The surface covered by this binder lay on a polyketide cyclase/dehydrase from Actinomycetes, possibly one domain of a larger protein. It consisted of a helical stretch, neighbouring loops and a little strand, and it mixed nonpolar side chains with acidic ones. The binder was a nanobody, numbered here sequentially along its chain.

Target sequence: MTDIEIQHTFPASADTVWSWIGRTGDIASWIPAITTSRVDEDNVRHVVFADGEPARERITAFADDARTYTYTYIDGPLPLKHYESTISVTESTDGGADVRWAASFGAESAEVEAELATAISGIYSDALAELENQIGAA

Starting nanobody: QVQLVESGGGLVQAGGSLRLSCVVSGSVSHIYAMGWYRQAPGKQRELVAAIYYSILKKYVDSVKGRFTISKDNAKKTVYLQMNSLKPEDTADYFCNLQLSFRPDDQVWGQGTQVTVSS

Computed backbone of the complex, before any changes:
């Protein structure tokens, strides 16, 4: 089992940042690794990754007032086992926002876990940097 | 200062195999994607294969099952193994490095010619 955590500070307010992150079906608009996304009636999130392969996630907890949600990985092109991820937005002391995106997961071997940790950390970091760019352009 | 050097192109008969290599030189802190594009005479450059975040692989339909993209992080090299080559695979093959998802953050190699004779 491996844990990762990515943090990013935004100059935009927590409500502004959450207005993007909390739209769980619209993540393709700001996550470069994902080309399409939607959430169905059973809280299953359907995405297509940049390689063209589909993946399914389940939103297992959503708290709009606390600006956080948790999801798991059902299947897809990433060789994950027992993946759980939480993304949270809090107010920073300077009027902006702090985002914490943390995941715990396994894979078939420690070597594959390490490769996944690098890949997923890159996906998270790129997404938060792109979200800041999109908020700044809006 | 990032440079890409391709090798492994040449003349091969239909049904044969080639392995292209692309060595990345210079300092790179983050890579979104690495891949191979090709351009036949009179045609637009097209994606052949790419690897995103070192783990997600994409192929154009016409090469699926015949071509394999891979990388060696220690050697800073991306490979394209091309099997069961067809005359329509004849093209200049270009290595590409994407430092971010933005189109302007790309580096291109000079290309290597692959010619498949019938």

All structures and changes in binding described here were predicted by computation, and none was measured. Each variant was made from the best design up to that point, called the working design, and compared with it.

At the start, the binder's CDR1 loop met target Pro32 and Asp126, and CDR3 reached Pro32 and Glu130. CDR2 lay across the rest of the site, with binder Ile55 against target Leu78, Pro79, Leu116 and Ala119, and binder Lys58 against Asp51.

The first mutation was Tyr53→Arg, in CDR2. The tyrosine rested on target Ala33 and on Ala119, Gly122, Ile123 and Asp126 of the helix, and it hydrogen-bonded to Asp126. Set against the working design, the variant was predicted to be a far weaker binder. It could not be placed reliably on the target. Arginine can pair with aspartate, but its flexible, charged side chain was probably a poor match for the nonpolar surface under the ring.

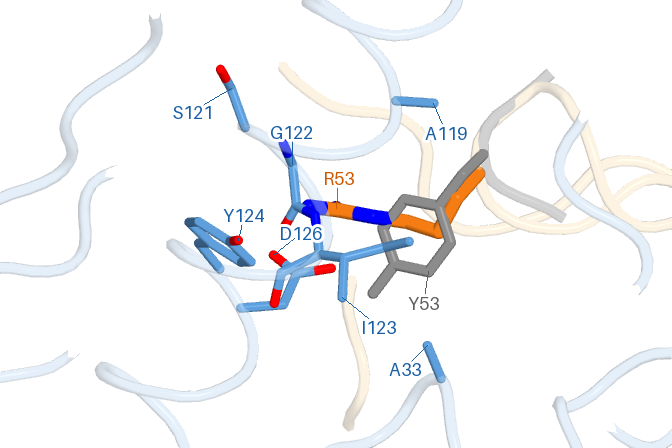
Tyr53→Arg, laid onto the earlier pose near target Ala33, Ile123 and Asp126, with the old side chain gray, the new one orange and target residues blue. These views use one predicted model apiece and draw its polar contacts as dashes; a bond that most other predictions lack is treated as absent in the text.

In CDR1, Tyr32→Asn replaced a ring that lay against the target's Pro32 and hydrogen-bonded to its backbone. Incorporating asparagine was expected to reduce affinity sharply, and no dependable model of the complex emerged. Aromatic rings pack well on proline, and a short amide presumably could neither cover it nor reach the same backbone partner.

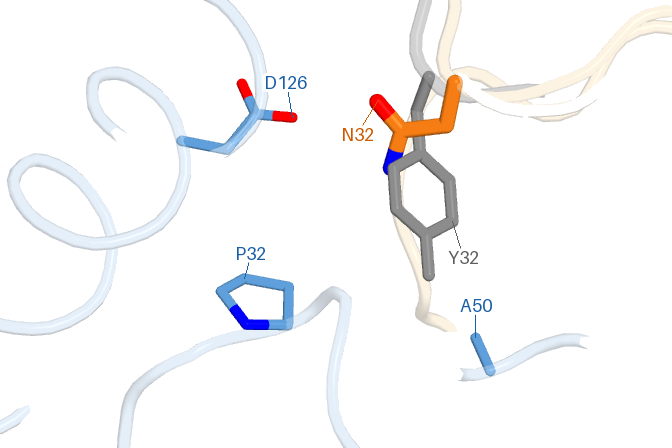
Tyr32→Asn in the binder, with target Pro32, Ala50 and Asp126.

Tyr52→Lys changed a CDR2 residue that leaned on target Ala50 and Asp51. With lysine there, predicted binding dropped steeply, and the binder's position became uncertain. A positive charge beside Asp51 might seem attractive, but a mobile chain may have given less support than the ring it replaced.

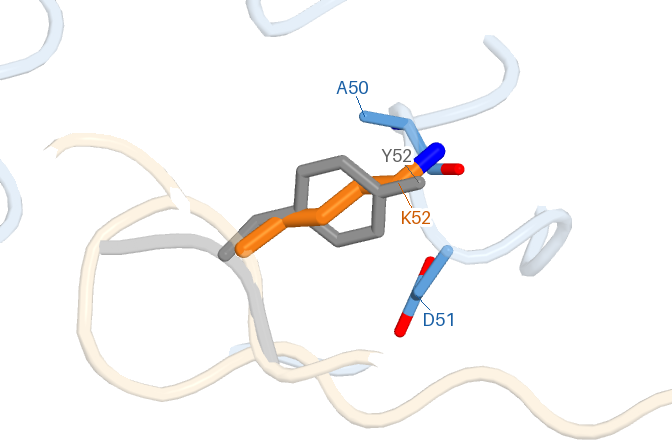
Tyr52→Lys, laid onto the earlier pose beside target Ala50 and Asp51.

Tyr53→Leu put a branched hydrocarbon in place of the ring that spanned target Ala33 and the helix. The computed comparison with the working design came out far worse, without a trustworthy binding arrangement. Nonpolar character alone was evidently insufficient, perhaps because leucine lacks both the flat face and the hydroxyl that can bond to Asp126.

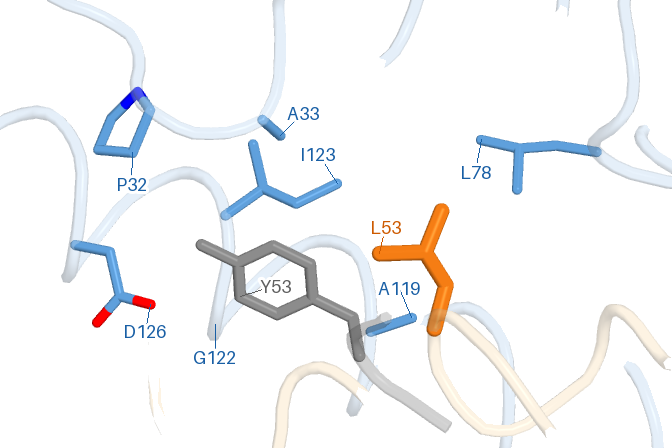
Tyr53→Leu, with target Ala33, Ala119, Gly122, Ile123 and Asp126.

Tyr53→Ser exchanged the same tyrosine, the hydrogen-bond partner of target Asp126, for a small alcohol. The predicted verdict was much worse, and the binder found no well-defined seat. Serine carries its hydroxyl close to the backbone, so it probably fell short of the aspartate while leaving the helix uncovered.

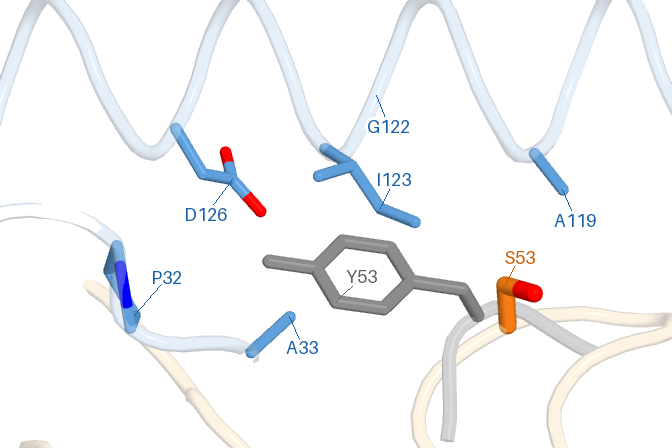
Tyr53→Ser, with target Ala33, Gly122, Ile123 and Asp126.

Tyr52→Arg offered a guanidinium group where the ring had touched target Ala50 and Asp51. Modelled binding deteriorated greatly, and the geometry of the complex was left unresolved. Taken with lysine, this suggested that a nearby acid was not reason enough to introduce a long, positive side chain.

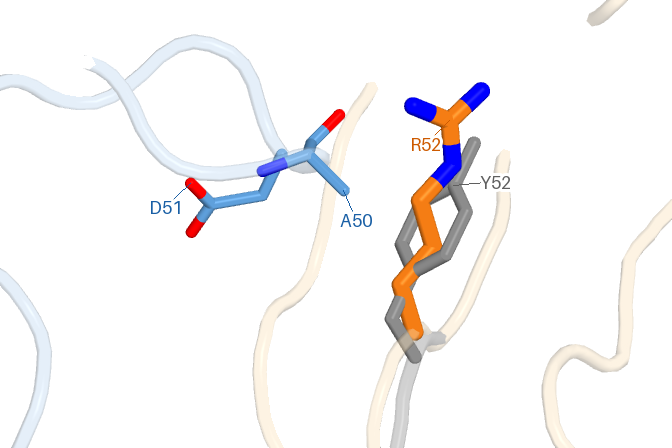
Tyr52→Arg, laid onto the earlier pose beside target Ala50 and Asp51.

Asp104→Gly removed a CDR3 side chain that had no persistent contact with the target. This variant was predicted to bind about as well as the working design, and it was not carried forward. Glycine made no lasting contact either. Losing a negative charge might help against an acidic surface, but this one was probably too far away to matter.

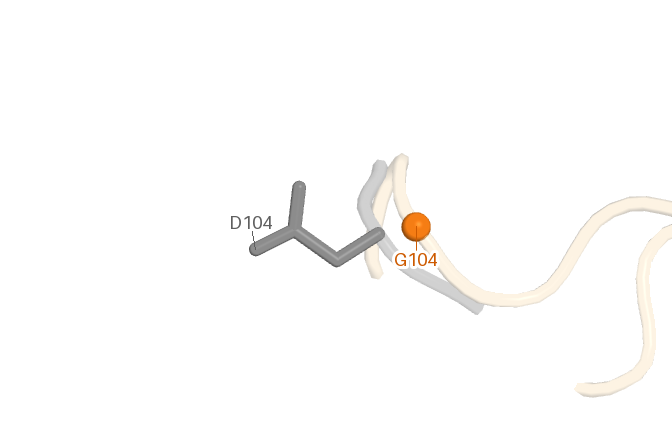
Asp104→Gly, with no target residue close enough to be drawn.

Tyr52→Val shortened the side chain lying on target Ala50 and Asp51. Incorporating valine was expected to leave affinity essentially unaltered, so the working design kept its tyrosine. Valine only grazed Ala50. Elsewhere, binder Tyr32 lost its hydrogen bond to the Pro32 backbone, and binder Tyr53 lost touch with Ala119. The contacts did not explain why these losses were tolerated, although a compact, branched side chain may have supported the shape of CDR2.

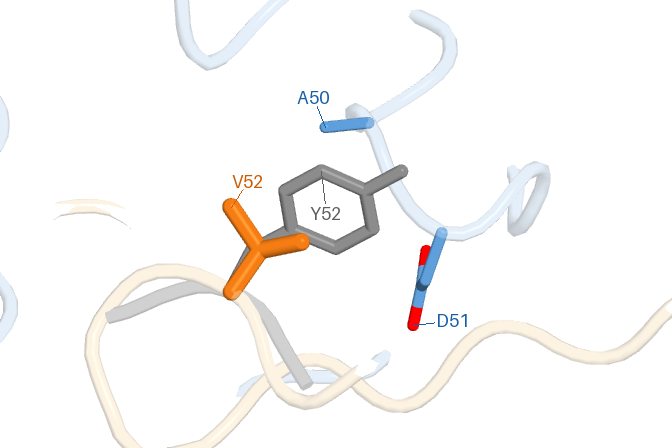
Tyr52→Val, with target Ala50 and Asp51.

Tyr52→Ala cut the same neighbour of target Ala50 and Asp51 down to a methyl group. Predicted binding fell a long way, and no convincing complex was obtained. Since valine had sufficed, the position appeared to need some uncharged bulk, though not necessarily a ring.

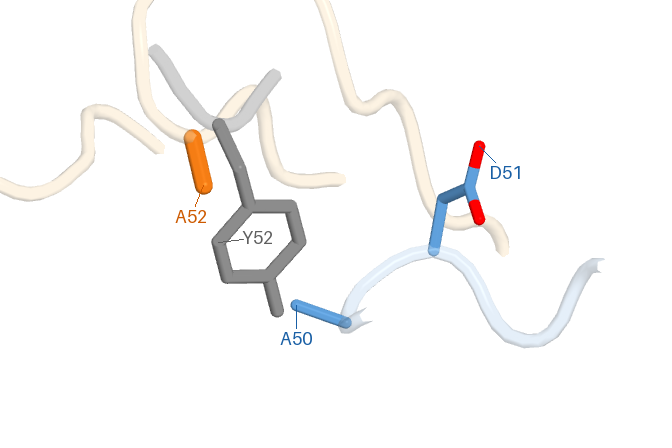
Tyr52→Ala, with target Ala50 and Asp51.

In CDR3, Phe101→Gln replaced a ring that sat against target Pro32 and Glu130. Relative to the working design, the computed result was plainly better, and this variant became the new working design. Glutamine kept the contact with Pro32 and gave up the one with Glu130. No new bond accounted for the gain. One possibility was that a polar amide suited the surroundings of a carboxylate better than a hydrophobic ring did.

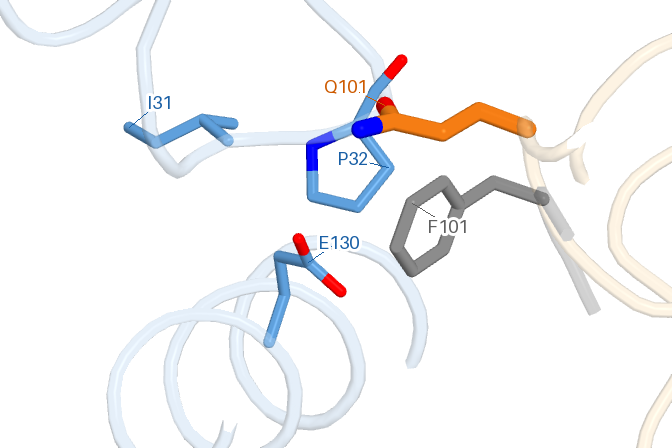
Phe101→Gln, with target Ile31, Pro32 and Glu130.

With Gln101 in place, Tyr53→Ile substituted another aliphatic residue for the ring that covered target Ala33 and the helix around Ile123. The prediction was far worse, with no credible placement of the binder. Like leucine, isoleucine probably lacked the shape and the polar tip to serve both the nonpolar patch and Asp126.

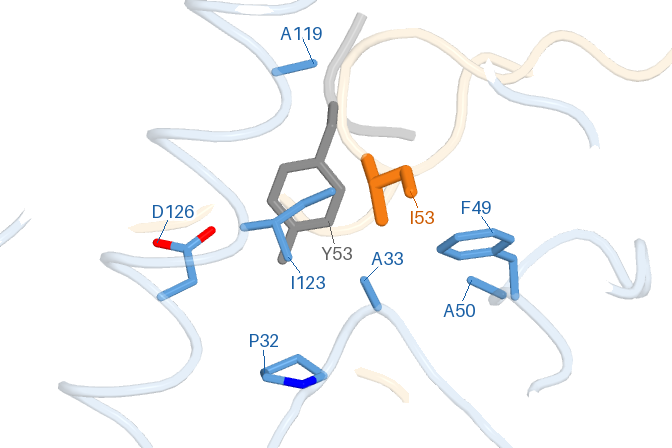
Tyr53→Ile, with target Ala33, Ala119, Ile123 and Asp126.

His30→Tyr enlarged a CDR1 residue that touched target Asp126 and hydrogen-bonded to it. Predicted binding worsened severely after this change, and the model did not settle on a reliable complex. Tyrosine can also donate a hydrogen bond, but from farther out, so it may have overshot a partner that histidine reached comfortably.

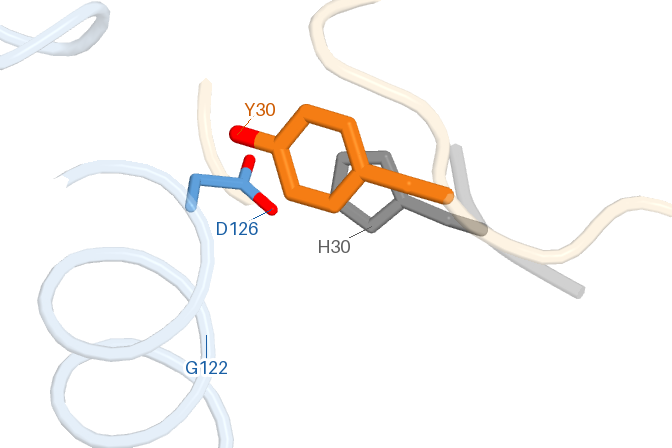
His30→Tyr, laid onto the earlier pose near target Gly122 and Asp126.

Leu56→Ile moved a branch point in a CDR2 side chain nestled among target Phe49, Asp51, Pro77 and Leu78. The variant was modelled as a much weaker binder than the working design, and its orientation on the target was in doubt. The two residues are isomers, so the likely cause was shape: isoleucine branches nearer the backbone and may not have filled the same space.

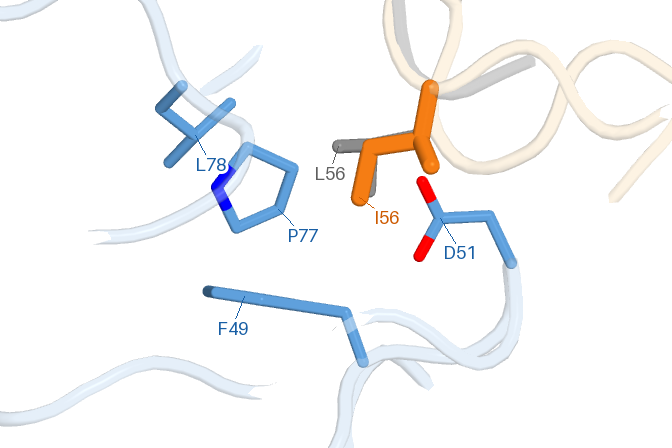
Leu56→Ile, laid onto the earlier pose among target Phe49, Asp51, Pro77 and Leu78.

Arg102→Tyr altered a CDR3 residue that had no steady partner on the target. Incorporating tyrosine was predicted to give a clear boost in affinity, and the mutation joined Gln101 in the working design. The new side chain lay against target Glu130 and hydrogen-bonded to it, while binder Tyr53 lost its contact with Ala119. The more rigid tyrosine probably presented a donor to the glutamate more consistently than arginine could, despite arginine's complementary charge.

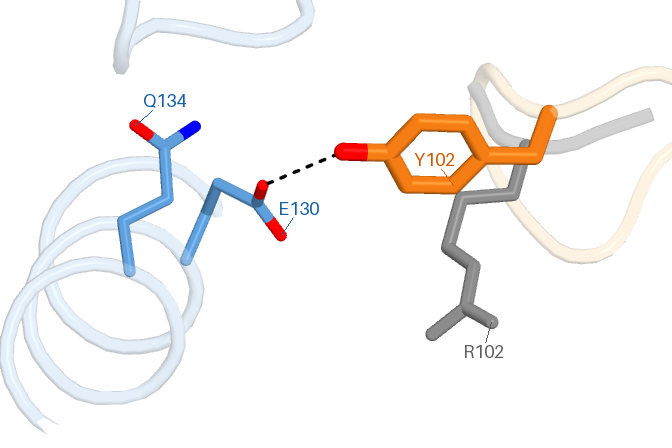
Arg102→Tyr, with target Glu130 and Gln134.

Leu56→Ile was then made in the design carrying both Gln101 and Tyr102, where leucine still touched target Phe49, Asp51, Pro77 and Leu78. Predicted binding again dropped sharply. This time the complex could be modelled, and isoleucine retained only Asp51. Binder Tyr32 lost both its packing and its hydrogen bond at Pro32, and binder Tyr52 left Asp51. Meanwhile, binder Tyr53 regained Ala119, and Gln101 touched Asp126 and bonded to its backbone. A poor fit at position 56 seemed to have shifted the whole binder, at a cost the new contacts did not repay.

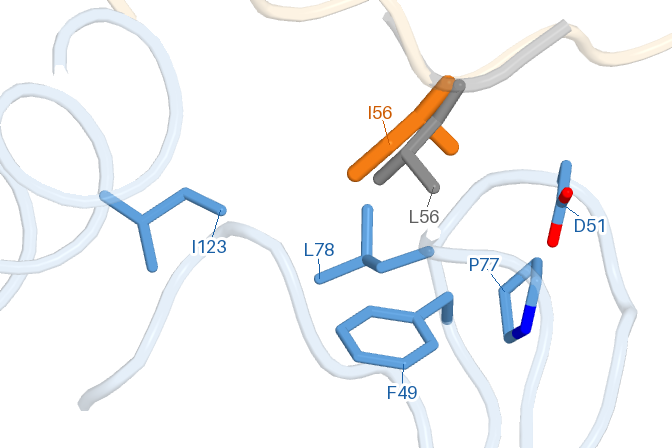
Leu56→Ile in the Tyr102 background, with target Phe49, Asp51, Pro77, Leu78 and Ile123.

Tyr53→Phe removed just the hydroxyl from a residue that now rested on target Ala33, Gly122, Ile123 and Asp126 and hydrogen-bonded to that aspartate. Against the working design, the computed outcome was far worse, and no secure binding mode was found. Because the ring was retained, this pointed to the hydroxyl, and probably its bond to Asp126, as a requirement that none of the replacements had met.

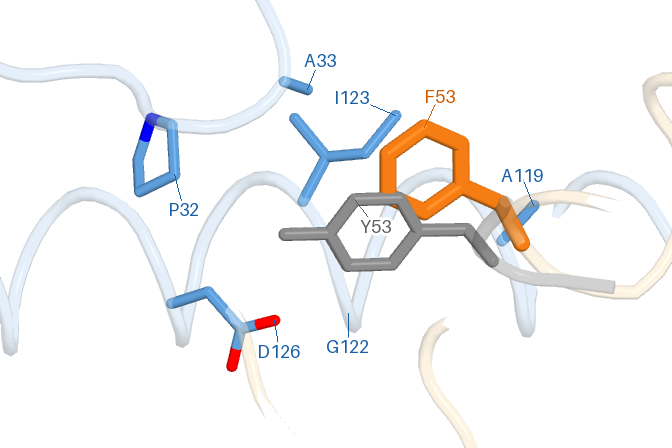
Tyr53→Phe, with target Ala33, Gly122, Ile123 and Asp126.

Leu56→Phe brought a larger side chain to the patch formed by target Phe49, Asp51, Pro77 and Leu78. The variant was predicted to be much worse. Phenylalanine lost Pro77, kept the other partners and reached Ile123. Binder Gln101 touched Asp126 and bonded to its backbone, and Tyr102 bonded to Asn133. However, binder Tyr32 lost its packing and hydrogen bond at Pro32, and Tyr52 left Ala50. As with isoleucine, a change of shape here appeared to displace CDR1 from its partner.

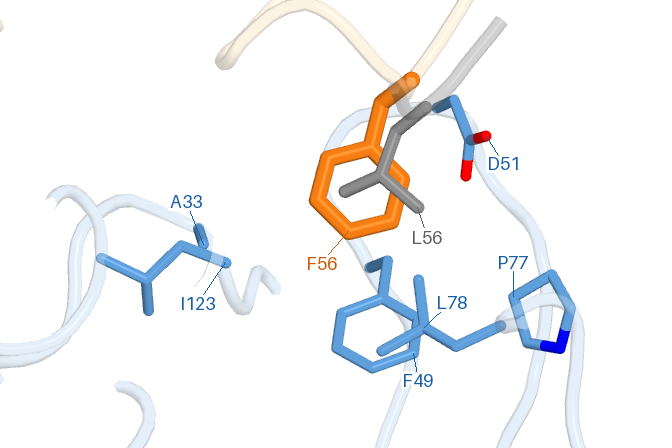
Leu56→Phe, with target Phe49, Asp51, Pro77, Leu78 and Ile123.

Tyr32→Glu put a carboxylate in place of the CDR1 ring that covered target Pro32 and bonded to its backbone. Computed binding deteriorated heavily, and the binder could not be positioned with any certainty. Like asparagine, glutamate offered no ring to the proline, and its charge was probably also unwelcome on this acidic surface.

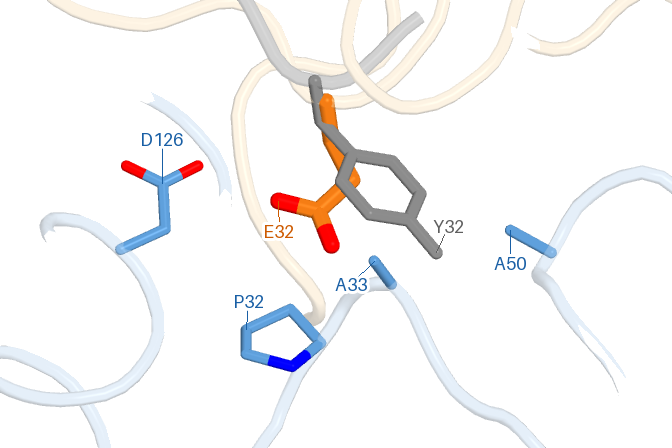
Tyr32→Glu, laid onto the earlier pose near target Pro32, Ala33, Ala50 and Asp126.

The best design overall carried Phe101→Gln and Arg102→Tyr, both in CDR3. It was predicted to bind far better than the starting nanobody, and its interface was modelled with confidence.

Final nanobody: QVQLVESGGGLVQAGGSLRLSCVVSGSVSHIYAMGWYRQAPGKQRELVAAIYYSILKKYVDSVKGRFTISKDNAKKTVYLQMNSLKPEDTADYFCNLQLSQYPDDQVWGQGTQVTVSS

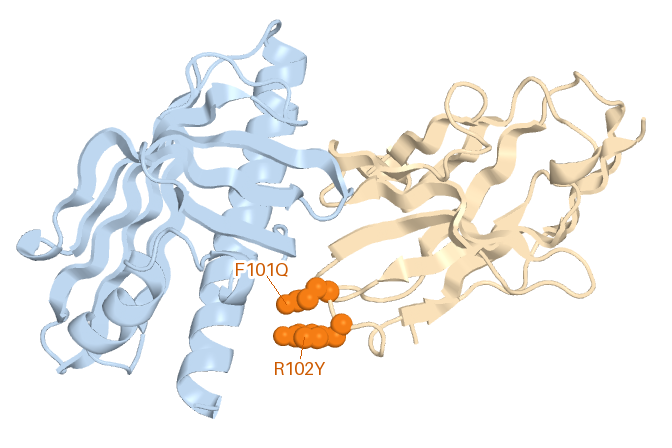
The final complex, with the target pale blue, the binder pale orange and the side chains that differ from the start shown as orange spheres.

The predictions favored an interface carried by closely fitted residues in CDR1 and CDR2. Binder position 53 needed tyrosine, with its ring on target Ala33, Gly122 and Ile123 and its hydroxyl available to Asp126. Histidine at 30 also bonded to that aspartate and was preferred to the longer tyrosine. Position 32 favored tyrosine against the target's Pro32, and position 56 favored leucine against Phe49, Pro77 and Leu78. Position 52 accepted tyrosine or valine, apparently for their uncharged bulk. Binder Ile55 and Lys58 also contacted the target but were never varied.

The predicted gains came in CDR3, from a polar glutamine at 101 beside target Pro32 and a tyrosine at 102 bonded to Glu130. The predictions argued against placing lysine or arginine at 52, or arginine at 53, merely because an acid lay nearby. They also disfavored alanine at 52, asparagine or glutamate at 32, and even the seemingly conservative exchanges at 53 and 56, where this target appeared to demand a particular shape as well as the appropriate chemistry.